Tuning a minibinder against a Eubacteriales zinc finger protein

The target, a zinc finger protein from Eubacteriales or possibly one domain of it: MNKSREIVCIVCPNGCRMNVAYDENNEVTLVENASCKKGEEYAVNEIQFPKRSITSTVGVINGVLPLVSVRTDKPIPKEKISAALDEIKKIRLEAPVTFHQIIINDLLGTGAQLISTKEVTKVEKL

The starting design, a 64-residue minibinder: SDDDDLTDEEVARFRAHLAAKGLDTSDERIVRKALRLLKVLFPDDPEAYFQSNVPEQAYEAVAN

Folding the sequences together gives this model.
Amino acid sequence: MNKSREIVCIVCPNGCRMNVAYDENNEVTLVENASCKKGEEYAVNEIQFPKRSITSTVGVINGVLPLVSVRTDKPIPKEKISAALDEIKKIRLEAPVTFHQIIINDLLGTGAQLISTKEVTKVEKL
Amino acid sequence: SDDDDLTDEEVARFRAHLAAKGLDTSDERIVRKALRLLKVLFPDDPEAYFQSNVPEQAYEAVAN
Repeated sequence: MNKSREIVCIVCPNGCRMNVAYDENNEVTLVENASCKKGEEYAVNEIQFPKRSITSTVGVINGVLPLVSVRTDKPIPKEKISAALDEIKKIRLEAPVTFHQIIINDLLGTGAQLISTKEVTKVEKL
Repeated sequence: SDDDDLTDEEVARFRAHLAAKGLDTSDERIVRKALRLLKVLFPDDPEAYFQSNVPEQAYEAVAN
């Protein structure tokens, strides 16, 4: 099945509108209206190597909240998202959890960090 | 505390999402408690509730 997508180039200030044709395996077959080689490379990269950020939660032990929100600090390859979510769901953190705590320094070798987006203090016993 | 900062519309949307995932949403107090947890965790991004399995995680954490 042949697909196409309009991509606006961000490499230069002209913002060229390119039409990119590709197959079901995300292999680009044609790039139209690219003004330069770097714009063409940008369009191919956007189709062949899609990336997304992850937002999720992890469990917190002895915290005032039972979960803490987490996210990746930058997008990761789309094909790694399922494995990343499986790894994230296994994590249990001991309170306290600090804001922007680095939970995983290099998520699945992508260079992205998994960080908290909330502070969770430890439950006090009275 | 027991405040009514939740709208009927957002509760209904959240409840429908949980039900579509096969969760038992018959006890509205548990549903509301889970939604309050999500609002605490994601105060500036209401669409984050519905990404991935975050709603199920919040529901399960509160139901026990």

The site on the target took in the strand residues T55 to G59 and L67 to S69, the loop residues L65, P66 and K118, and the helical L85 and K89. The starting binder met it with L37, V40 and L41 from helix 2, F42 from a loop, and V54, Q57 and A61 from helix 4.

Every structure and effect on binding here is a model's prediction, and none was measured. Each candidate was made by mutating the best binder so far, the template, and was compared with it.

In silico, V54F lowered affinity sharply. The binder's valine had rested against the target's S56 and T57, and with phenylalanine the complex could not be placed reliably. The ring was probably too large to lie against that strand.

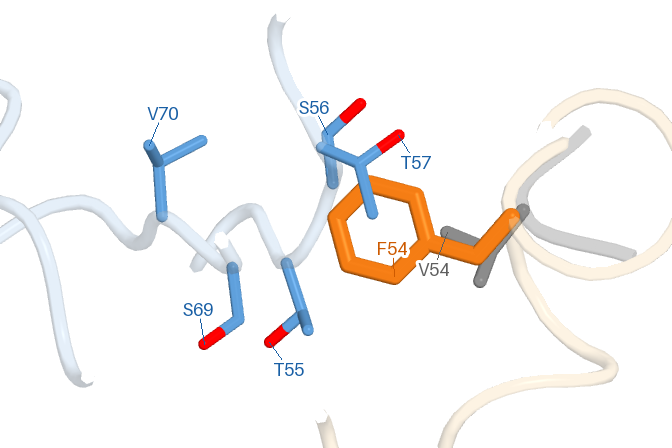
V54F overlaid on the template's pose near target T55, S56, T57 and S69, with the old side chain gray, the new one orange and target residues blue. The close-ups each come from a single predicted structure, whose polar contacts are dashed; the discussion ignores those that don't recur across predictions.

K21Q was predicted to bind about as well as the template, and was not kept. Neither side chain on helix 1 made lasting contact with the target, which likely explains why the lost charge mattered little.

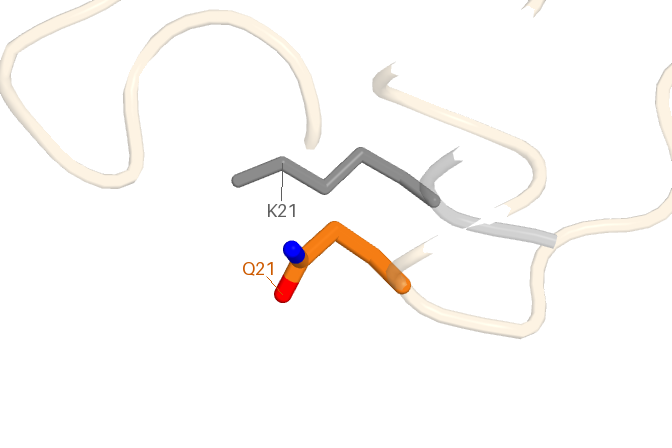
K21Q, with no target residue near enough to draw.

With Q57H, the modelled complex seemed more tightly bound. The binder's glutamine had hydrogen bonded to the target's T57. Histidine kept a hydrogen bond there and also packed against target T57, V58, L67 and K89, suggesting that this spot suits a flat ring with polar atoms. This became the template.

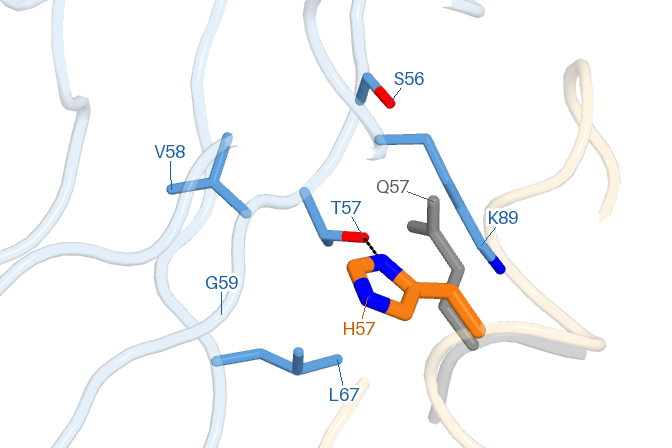
Q57H among target S56, T57, V58, G59, L67 and K89.

N53H was computed to weaken binding greatly. The binder's loop asparagine had only grazed target S56 and K89, yet the variant had no dependable bound position. Such light contacts do not explain the drop.

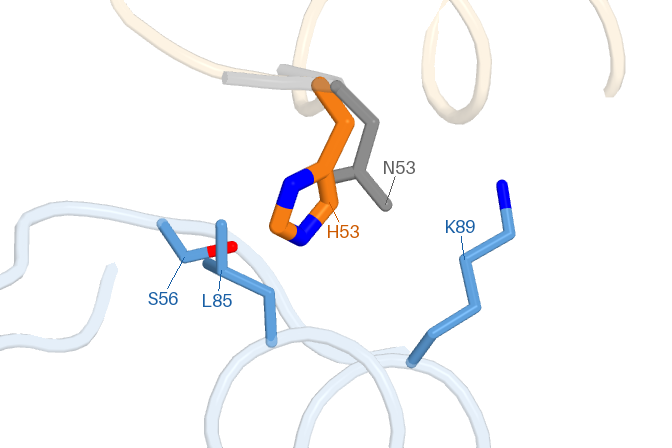
N53H overlaid on the template's pose near target S56, L85 and K89.

A48S, V54E and E60A together gave weaker predicted binding than the template. The new glutamate hydrogen bonded to target S56 and T57, but binder position 48 lost its faint contact with target T55, and binder V40 lost its backbone hydrogen bond to target K118. Position 60 stayed clear of the target. No single mutation can be blamed, but the added hydrogen bonds did not make a better design.

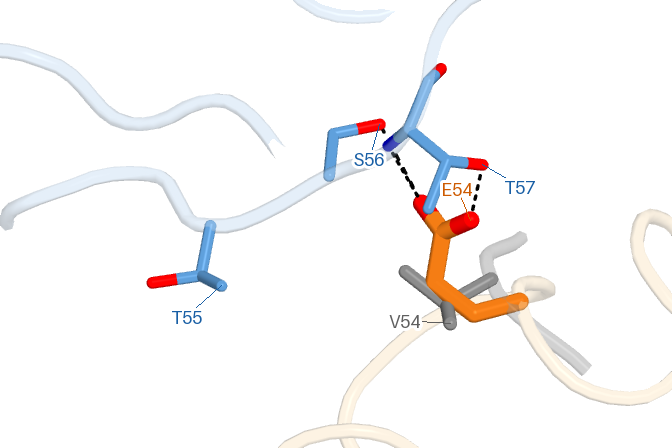
V54E beside target T55, S56 and T57.

With V40D, L41V and A48E, the predicted complex seemed about as tightly bound, so the template stood. Binder positions 40 and 41 lost their backbone hydrogen bonds to target K118 and S69, while E48 merely brushed target T55, as alanine had. Some packing on target L65 and P66 also went, but the binder's Q51 to N53 loop gained contacts with target T55 and S56. Gains and losses may have cancelled.

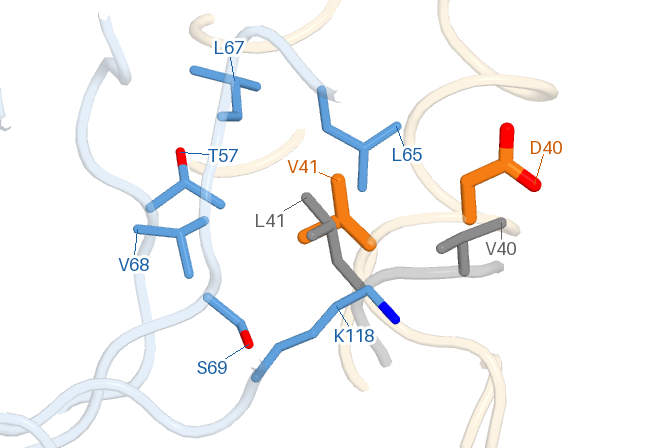
L41V and V40D near target L65, L67, V68, S69 and K118.

In silico, S52P raised affinity, and it joined H57 in the template. Serine and proline both packed against the target's L85, so the contacts alone do not account for the gain. Proline restricts the backbone and may have held this binder loop in a useful shape.

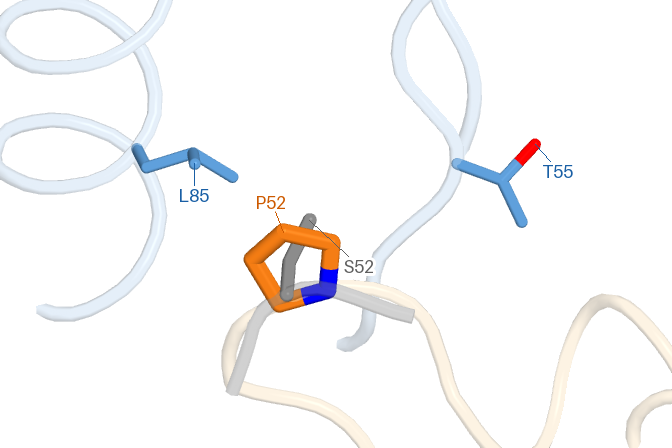
S52P with target T55 and L85.

Q51K, N53Q and A61Q together were predicted to bind far more weakly than the template, and yielded no trustworthy arrangement. Binder Q51 and N53 had touched the target only lightly, whereas A61 had sat against target P66 and L67. A long polar side chain could be awkward on that nonpolar patch, though its effect was not isolated.

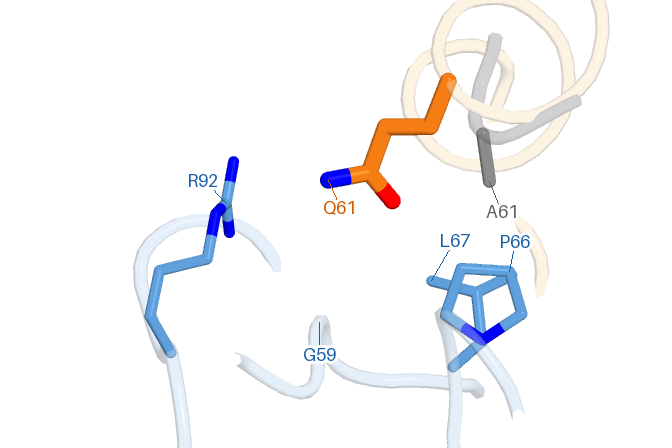
A61Q overlaid on the template's pose near target G59, P66, L67 and R92.

With H57S, the modelled complex seemed much looser, and its geometry became uncertain. The binder's histidine had hydrogen bonded to target T57 while packing on L67 and K89. Serine is polar too, but probably lacks the reach of histidine or glutamine.

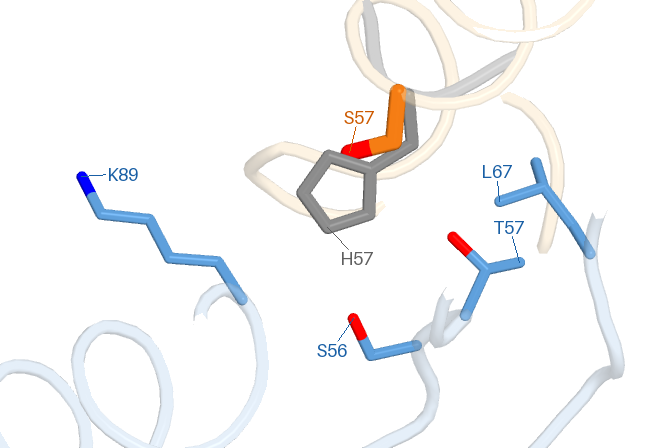
H57S overlaid on the template's pose near target S56, T57, L67 and K89.

L41V on its own left computed affinity about unchanged and was not adopted. The binder's valine gave up leucine's contact with target L67 and the backbone hydrogen bond to S69, but packed on V68 and S69. A smaller aliphatic residue apparently sufficed.

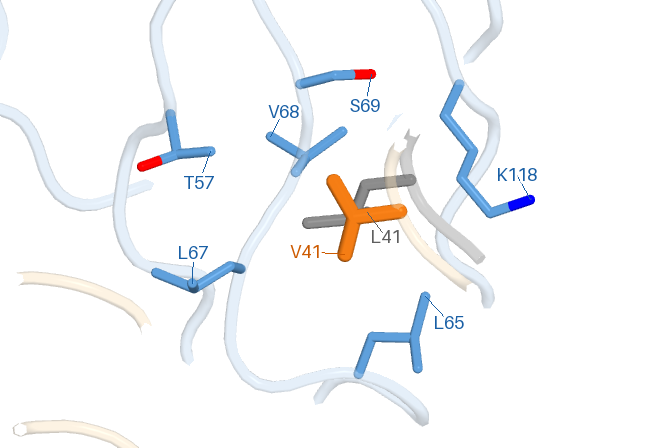
L41V near target L67, V68, S69 and K118.

A58Y was far weaker than the template in the prediction. The alanine on binder helix 4 had just skimmed target L67, and tyrosine left no convincing binding mode. That light contact may have marked a narrow gap with no room for a ring.

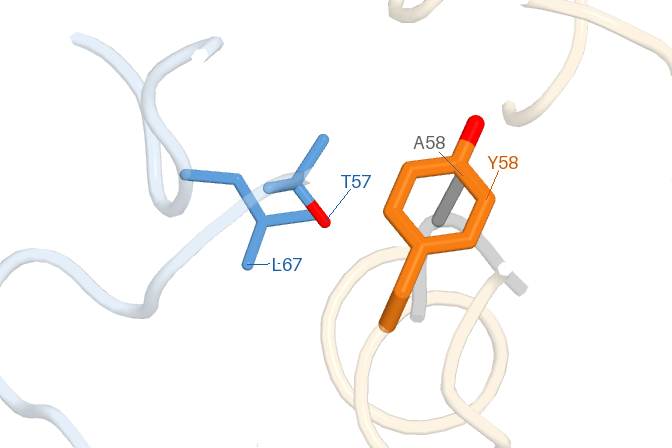
A58Y beside target T57 and L67.

With L37I, the predicted complex seemed far more loosely bound. The binder's leucine had spanned target L65, P66 and L67, but isoleucine reached only P66. The binder shifted, and its A61 came off target L67. The two side chains are isomers, so the likely cause was shape, as isoleucine branches closer to the backbone.

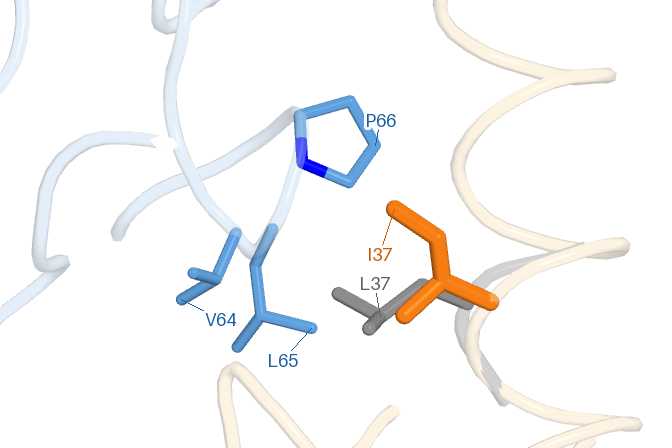
L37I near target V64, L65 and P66, with the old binder overlaid on the new pose.

In silico, L41Y cut affinity severely. Tyrosine extended the binder's contacts to target L65, K118 and V120 and hydrogen bonded to the backbone of L67. However, the backbone hydrogen bonds from binder position 41 to target S69 and from V40 to K118 disappeared. Earlier variants had lost these at little apparent cost, so the ring's bulk may have been the greater problem.

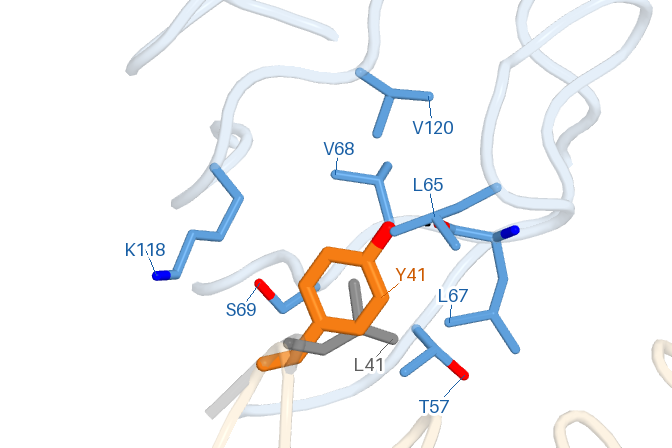
L41Y among target L65, L67, V68, S69, K118 and V120.

P52G was expected to bind much more weakly than the template. The binder's proline had leaned on target L85, and with glycine no clear docking emerged. Glycine has no side chain and loosens the backbone, which fits a loop that benefits from stiffness.

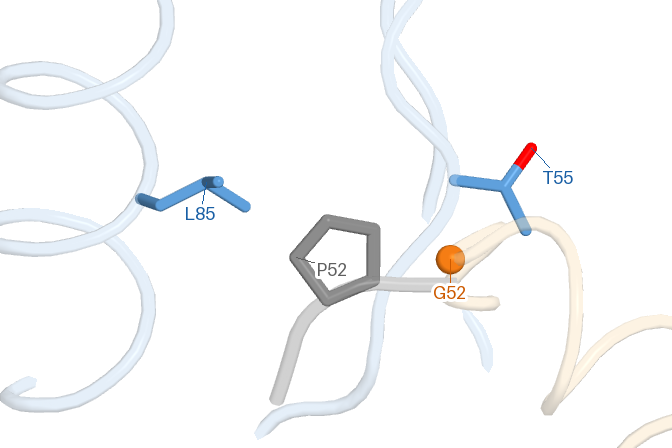
P52G overlaid on the template's pose near target T55 and L85.

With Y49R, N53H and E60D, the modelled complex seemed more tightly bound, and all three entered the template. Binder H53 packed on target L85, which asparagine had only grazed, and binder H57 gained packing on target T57. Positions 49 and 60 had no consistent target contact before or after. N53H alone had fared very poorly before P52 arrived, so its effect seems to depend on its surroundings, and the credit cannot be divided.

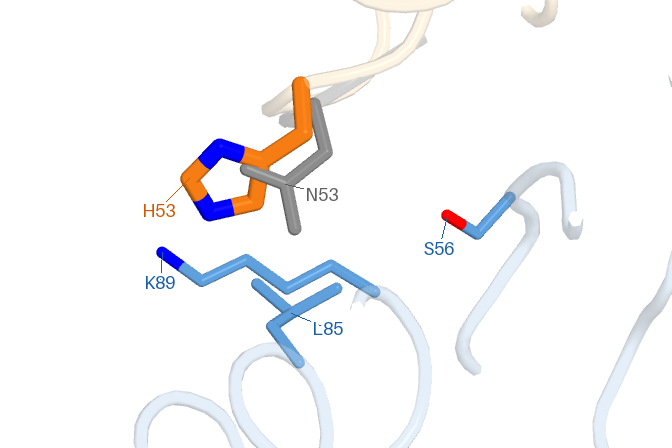
N53H with target S56, L85 and K89.

F42L was computed to lower affinity and was dropped. The binder's phenylalanine had covered target T55, T57 and S69, while leucine touched only S69. Nearby contacts rearranged, with binder A48 meeting target T55 and binder H57 trading packing on target T57 and V58 for K89 and a hydrogen bond to T57's backbone. The broad ring probably bridged the strands better.

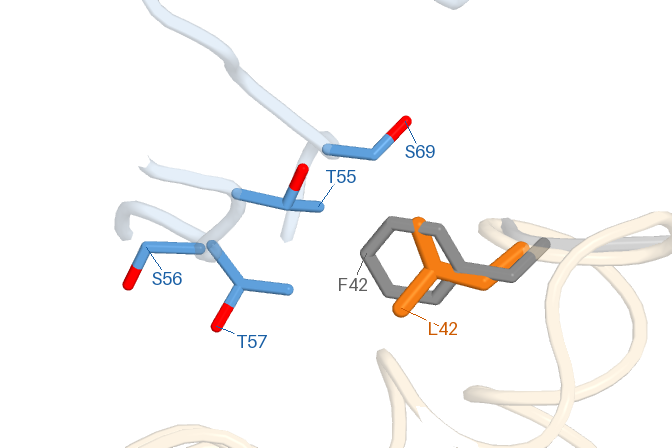
F42L near target T55, S56, T57 and S69.

The best design carried Y49R, S52P, N53H, Q57H and E60D. It was predicted to bind far better than the start, with a confidently modelled interface: SDDDDLTDEEVARFRAHLAAKGLDTSDERIVRKALRLLKVLFPDDPEARFQPHVPEHAYDAVAN

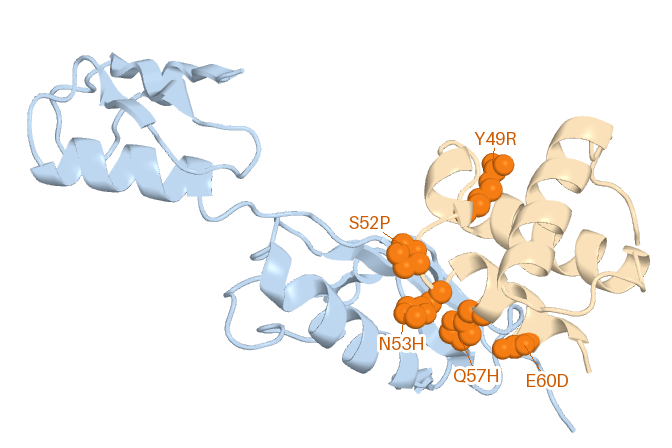
The whole final complex, with the target pale blue, the binder pale orange and the mutated side chains as orange spheres.

For this target, the predictions favor a binder that closely fits the L65 to S69 stretch and the T55 to V58 strand. On the first, they favor leucine at binder position 37, a modest aliphatic residue such as leucine or valine at 41, and small residues at 58 and 61, with V40's backbone bonding to target K118. Phenylalanine at binder position 42 bridges the two stretches.

Along the T55 to V58 strand, they favor a compact valine at binder position 54 and a histidine at 57 that both hydrogen bonds and packs. Against target L85, they favor proline at 52, with histidine at 53 supported only in the company of P52, R49 and D60.

They argue against large aromatic rings at binder positions 41, 54 and 58, isoleucine at 37, glycine at 52, and smaller side chains at 42 and 57. Extra contacts alone did not assure better predicted binding, and the fit of each side chain appeared to matter more.